Side-chain requirements of a minibinder against an orchid Bet v I/Major latex protein

The surface in question belonged to a Bet v I/Major latex protein domain-containing protein from Orchidaceae. It consisted mainly of two proline-containing loops and one face of a helix, where nonpolar side chains lay among charged ones.

Target sequence: MASKIEFQVQADQVNIEVLWKALTKDKFEVARKAAPDLFAEWQVLESEGNGGNIGLGSLLYFRFGPVAPNVEPFKERVVELDEGNHLVKFQGIEGGFMKQGFTYYVLSFKLDHIGEGNTKINATFTYDLEKDFDGTQILEEFTKIVKYYLNSAVSFLQQKNNV

Starting binder sequence: SMKEIYENVEDMSLDDLKQVGFRLFMMILDGDNEEINLGISVARSAVSVAEKMKAGETDEKTIKEIDELISLLKSLIKTMEEQAQ

Predicted structure:
């Protein structure tokens, strides 16, 4: 039975479709602008017919910057991209946590419109660990990094509207 | 502890300084304001040490890593100063 961590980020005055695109298709472009210290490098390795863009089945490569030292680069696949329900899932394929005692993980974002121009991000990190591996510190640190990323993206989109 | 880091920062390697940057980043994300002024002092000392390392360095990859660390530390100082207000 897989374990999970859930949390929410409020995106006041950010339209759901704008936020959706920012967290899916434009993930790395937005991250580069909103949180430039987050990714030292990134690439879409396989676009699965998406013309080099992020879409369902895309294979993503990234390495965190100094905010996450000594972590091997990650490869993740977009295993779900539901445009109608605003649900995206990124599954770890190799590297990153898969080299640090994780046997499985999926990071999921589900966006909900909550009225008056506001959006809510429901984030879920689903994982399995190797027997006897204590992932507590890694999970706490990663959760903080994901919260930082999401809040930075939201703040960036809010500031873009105020120009 | 942040006090122990402060007392030892002048002797730290590049890898140690990267871990200091990480610890400061986690402190900011936790909203831990009890040591924030000491954290600012640590970050400033870490920048000074990193700048000295850079001046003595000839390897381009290492110089880039030091520059990335200095950039992070300066960003953290700005953030911590804003939180201390």
């Amino acid at each position: 039975m897989a374990s999970k961590i859930e949390f929410q980020v409020q995106a006041d005055q950010v339209n759901i479709e704008v936020l959706w695109k920012a967290l899916t298709k434009d993930k790395f472009e937005v991250a580069r602008k909103a949180a430039p210290d987050l990714f030292a490098e990134w690439q879409v390795l396989e676009s699965e017919g998406n013309g080099g863009n992020i879409g369902l089945g895309s294979l993503l490569y990234f390495r965190f910057g100094p905010v996450a030292p000594n972590v091997e680069p990650f490869k993740e696949r977009v295993v779900e991209l539901d445009e109608g329900n605003h649900l995206v899932k990124f599954q770890g394929i190799e590297g990153g946590f898969m080299k640090q005692g994780f046997t499985y993980y999926v990071l999921s974002f589900k966006l909900d419109h909550i009225g008056e121009g506001n959006t809510k991000i429901n984030a879920t990190f689903t994982y399995d660990l190797e027997k006897d591996f204590d992932g507590t510190q890694i999970l706490e640190e990663f959760t903080k990094i994901v919260k930082y990323y999401l809040n930075s993206a939201v703040s960036f989109l809010q500031q873009k509207n105020n120009v | 502890s942040m006090k122990e880091i402060y007392e030892n920062v002048e002797d730290m390697s590049l890898d140690d300084l990267k871990q200091v940057g990480f610890r400061l980043f986690m402190m900011i994300l936790d909203g831990d304001n009890e040591e924030i002024n000491l954290g600012i002092s640590v970050a400033r000392s870490a920048v000074s040490v990193a700048e000295k390392m850079k001046a003595g360095e000839t390897d381009e990859k290492t110089i880039k890593e030091i520059d990335e660390l200095i950039s992070l530390l300066k960003s953290l100082i700005k953030t911590m100063e804003e939180q201390a207000q």

All structures and effects on binding described here were computed, and none was tested by experiment. The starting design, a helical minibinder of 85 residues, could not be placed reliably on the target. Each variant was made from the best design so far, termed the template, and compared with it.

(1) F25->I/E68->Y exchanged an aromatic ring in binder helix 2 for a branched side chain, and an acid in helix 4 for a ring. Neither original residue had assignable contacts. Relative to the template, predicted binding deteriorated. The placement stayed uncertain, and the effects of the two edits could not be separated.

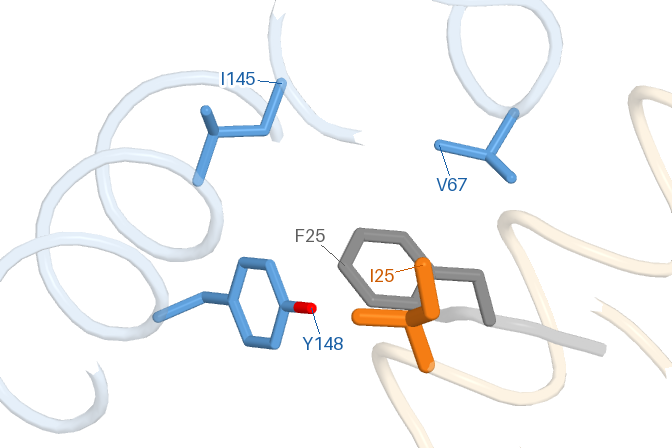
The F25->I edit with target V67, I145 and Y148, showing the old side chain in gray, the new one in orange and target residues in blue. In every panel, a dashed line is a polar contact in that particular model; the text counts only contacts that most of the models share.

(2) F25->G/M26->R replaced adjacent nonpolar residues of helix 2, whose partners were undefined. In the model, the change seemed to hurt. No reliable placement emerged, although lost nonpolar surface or the tendency of glycine to destabilize helices may have contributed.

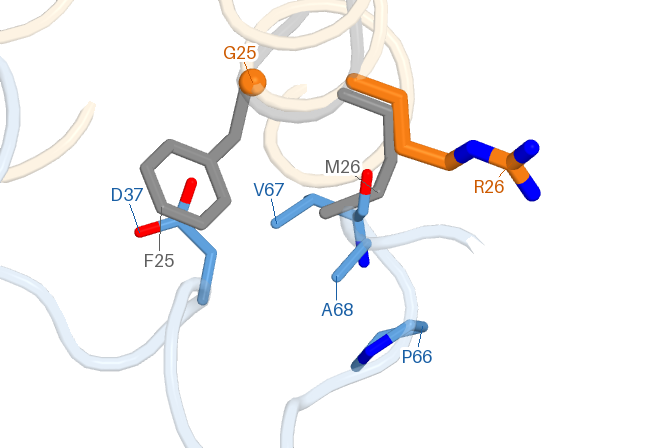
F25->G/M26->R with target D37, P66, V67 and A68, the old binder superimposed on the new pose.

(3) K18->R/F22->L kept a positive charge and exchanged a ring for a smaller aliphatic group, at helix 2 positions without established contacts. The variant showed poorer predicted binding. Its docking remained unresolved, so contacts offered no explanation.

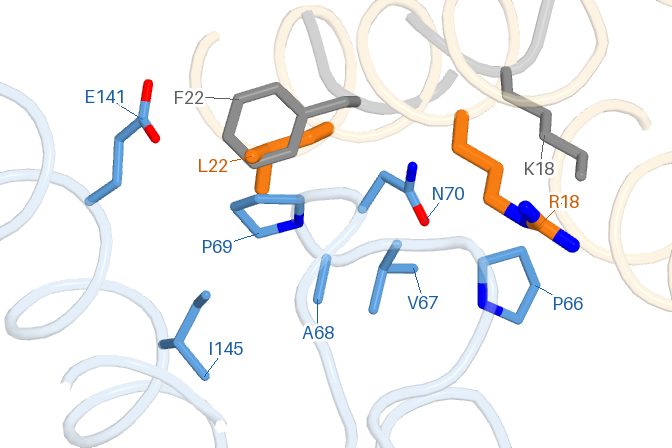
K18->R/F22->L with target residues P66 to N70, E141 and I145.

(4) S75->R put a long, positively charged side chain in place of a helix 4 serine with no defined partner. Predicted binding persisted about unchanged, and the template was retained. The arginine could not be assigned a partner either.

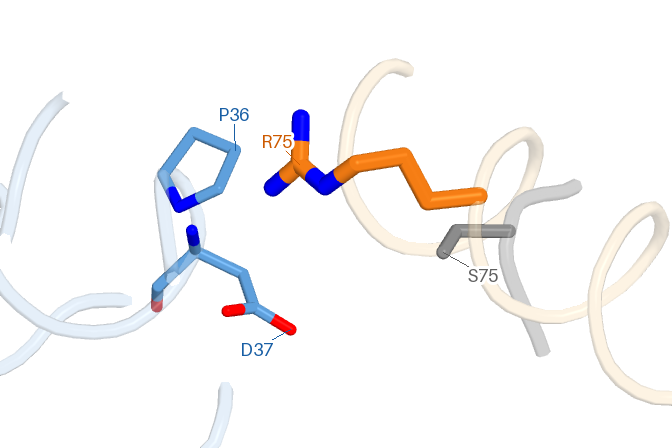
S75->R with target P36 and D37.

(5) Q19->Y replaced a flexible amide in helix 2, its contacts unknown, with a phenolic ring. The change appeared to hurt modelled binding. With neither design placed dependably, the cause remained open.

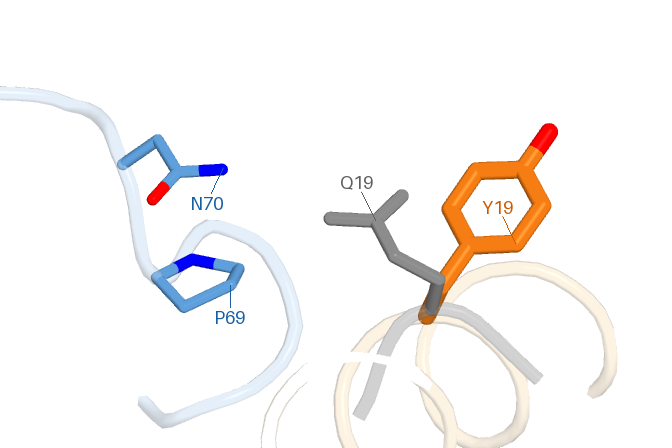
Q19->Y with target P69 and N70.

(6) K18->L/F22->I made two helix 2 positions aliphatic, again with no earlier contacts to go by. The variant showed poorer computed binding and no settled orientation. Both substitutions of F22 so far had fared worse, but each had been accompanied by an edit at K18.

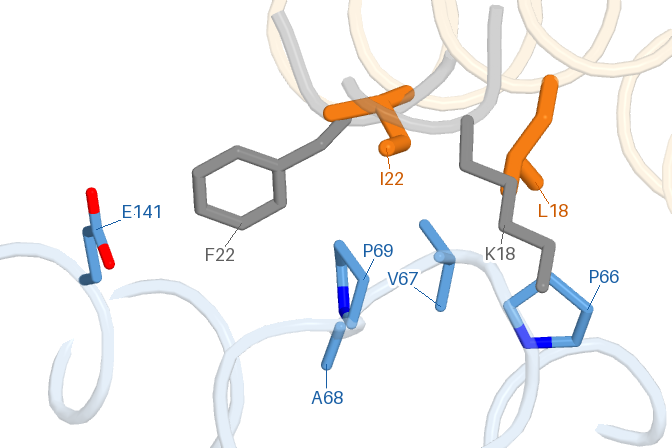
K18->L/F22->I with target residues P66 to P69 and E141.

(7) Q19->S shortened the helix 2 glutamine, still without a known partner, while keeping the position polar. Predicted binding deteriorated, and the complex remained ill defined. Since larger and smaller replacements had both lost ground, the length or amide group of glutamine may have mattered.

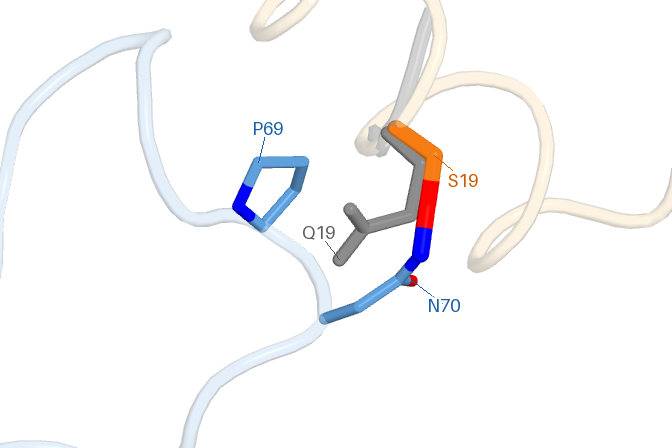
Q19->S with target P69 and N70, the old binder superimposed on the new pose.

(8) I5->V/L72->F trimmed a side chain in helix 1 and introduced a ring in helix 4, at positions with no assignable contacts in the starting design. The change seemed to help greatly in the model, and the variant became the template. The binder now adopted a defined position, with its F72 resting against target D37, P66 and V67, while V5 made no lasting contact. The ring plausibly anchored the binder across both target loops, although neither edit was tested alone.

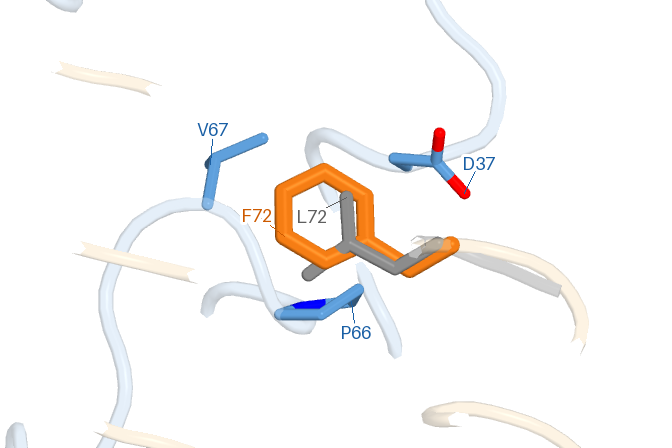
The L72->F edit with target D37, P66 and V67.

(9) F72->W enlarged the helix 4 ring that lay against target D37, P66 and V67. The variant showed poorer predicted binding. Tryptophan touched the same residues, so the contacts did not explain the loss; the bulkier indole may have fitted less well.

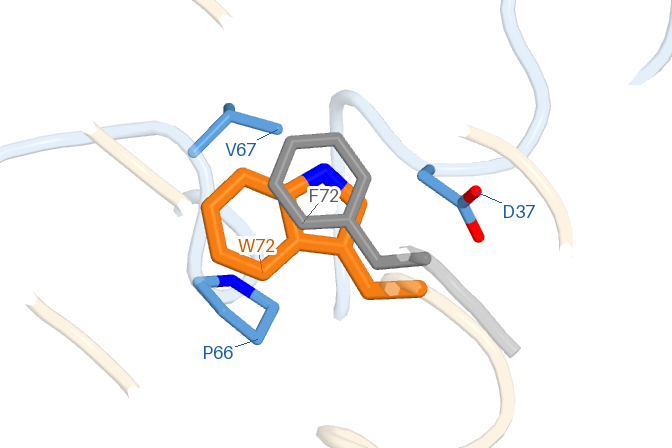
F72->W with target D37, P66 and V67.

(10) F22->Q/F25->D made two aromatic positions of helix 2 polar. F22 had contacted target V67, A68, P69 and E141, and F25 had contacted target V67 and Y148. Relative to the template, predicted binding deteriorated sharply. The binder could no longer be placed reliably, probably because an amide and an acid were ill suited to covering this largely nonpolar patch. The share of each edit was unknown.

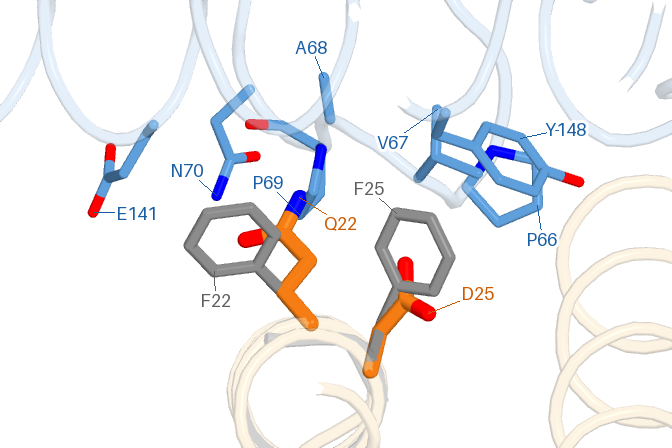
F22->Q/F25->D superimposed on the earlier pose, with target residues P66 to N70, E141 and Y148.

(11) F72->R substituted a flexible cation for the ring touching target D37, P66 and V67. The change seemed to hurt severely in the model. The defined orientation disappeared, suggesting that any attraction to target D37 could not replace packing against the proline and valine.

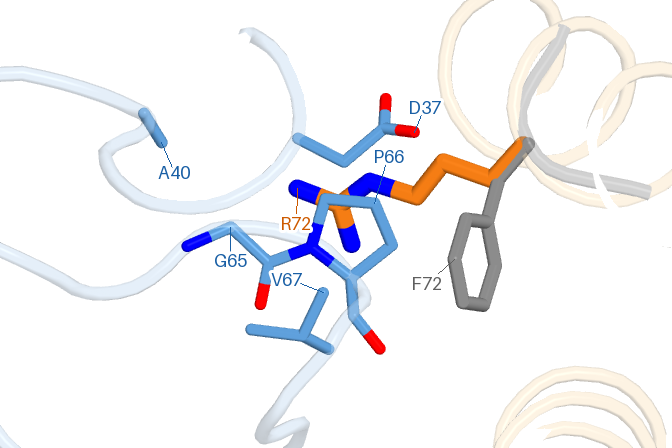
F72->R superimposed on the earlier pose, with target D37, A40, G65, P66 and V67.

(12) S75->R was tried again, now on a template whose helix 4 serine only grazed target D37. The variant showed better predicted binding and became the template. R75 lay against target P36 and formed a salt bridge with D37. The same edit had been about neutral in variant 4, so its benefit probably required a binder already seated beside this loop.

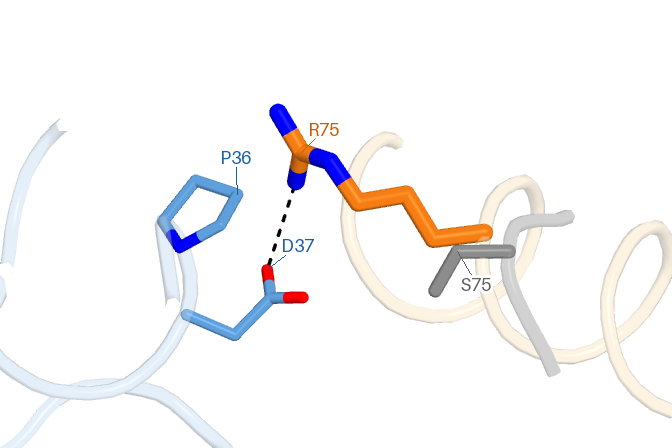
S75->R with target P36 and D37.

(13) D30->E added a methylene group to the helix 2 acid that formed a salt bridge with target K144. Predicted binding deteriorated markedly. E30 kept the bridge and also packed against K144, but the hydrogen bond from binder Q19 to target N70 was lost. The longer side chain may have shifted helix 2 enough to disturb a contact three turns away.

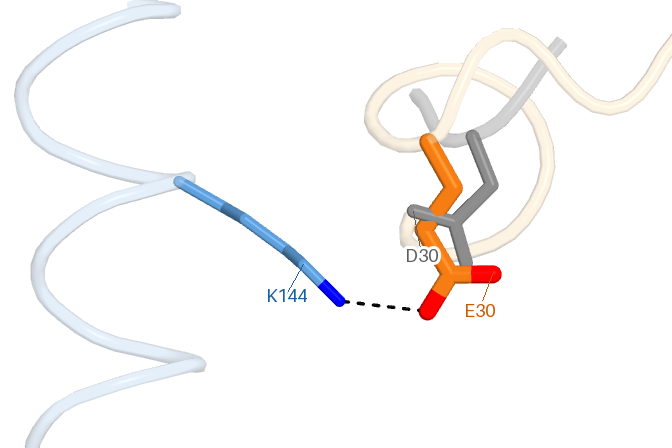
D30->E with target K144.

(14) G39->N added an amide side chain in helix 3, where glycine had made no persistent contact with the target. The change seemed to help modelled binding and was carried into the template. N39 had no stable target partner either, but binder M26 gained contact with target I145. The benefit was presumably indirect, perhaps arising from a steadier helix or altered packing within the binder.

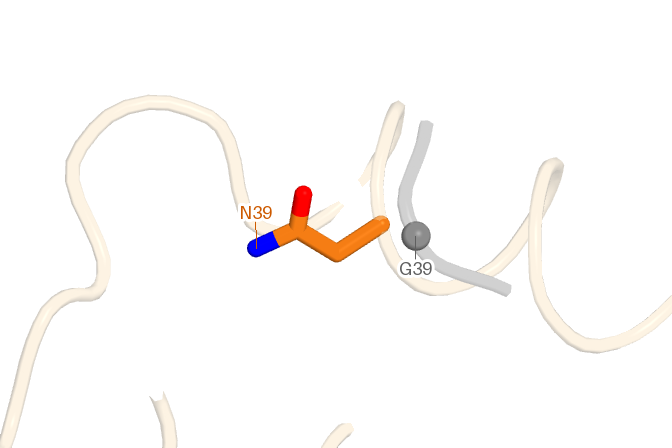
G39->N, with no target residue near enough to be drawn.

(15) F25->L placed a smaller aliphatic side chain where the helix 2 ring had met target V67 and Y148. The variant showed much poorer predicted binding. Leucine reached both residues, but binder M26 lost target I145 and gained K144, and binder Q19 lost its hydrogen bond to target N70. The size and flat shape of the ring may therefore have held helix 2 in register.

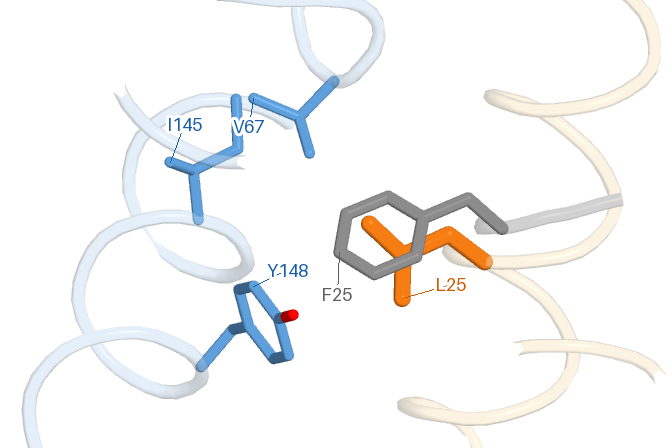
F25->L with target V67, I145 and Y148.

(16) F25->Y added a hydroxyl to the same ring, which rested on target V67 and Y148. Relative to the template, predicted binding deteriorated greatly. No dependable placement remained, possibly because the hydroxyl was crowded or buried without a partner. Together with variant 15, this suggested that neither hydrophobicity nor aromaticity alone sufficed here.

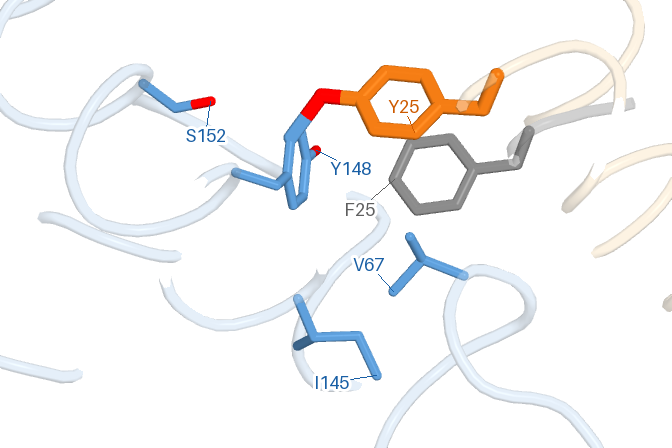
F25->Y with target V67, I145, Y148 and S152.

The best design overall was variant 14, which carried I5->V/G39->N/L72->F/S75->R. Its interface was modelled with confidence, and its predicted binding was far better than that of the starting design.

Final binder sequence: SMKEVYENVEDMSLDDLKQVGFRLFMMILDGDNEEINLNISVARSAVSVAEKMKAGETDEKTIKEIDELISFLKRLIKTMEEQAQ

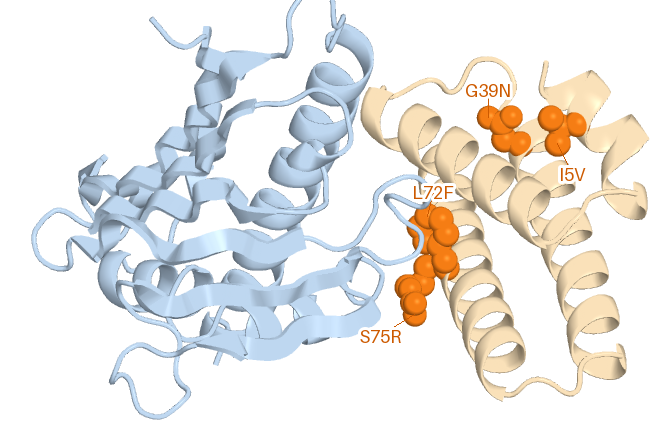
The final complex, with the target in pale blue, the binder in pale orange and the side chains that differ from the start as orange spheres.

The predictions favored a binder that gathered three phenylalanines around target V67. Binder F22 extended to target A68, P69 and E141, F25 to Y148, and F72 to D37 and P66. Nonpolar side chains covered the target helix, with binder M26 on E141 and I145 and binder L29 on K144 and Y148, although neither was edited alone. Around this core, the favored polar residues had suitable reach as well as chemistry: glutamine at binder position 19 for target N70, aspartate at 30 for target K144, and arginine at 75 for target D37. Away from the contact surface, asparagine was preferred to glycine at position 39.

The predictions argued against making the aromatic core polar or charged. They also disfavored the seemingly conservative edits F25->L, F25->Y, F72->W and D30->E, which suggested that this surface called for side chains of closely matched size and shape.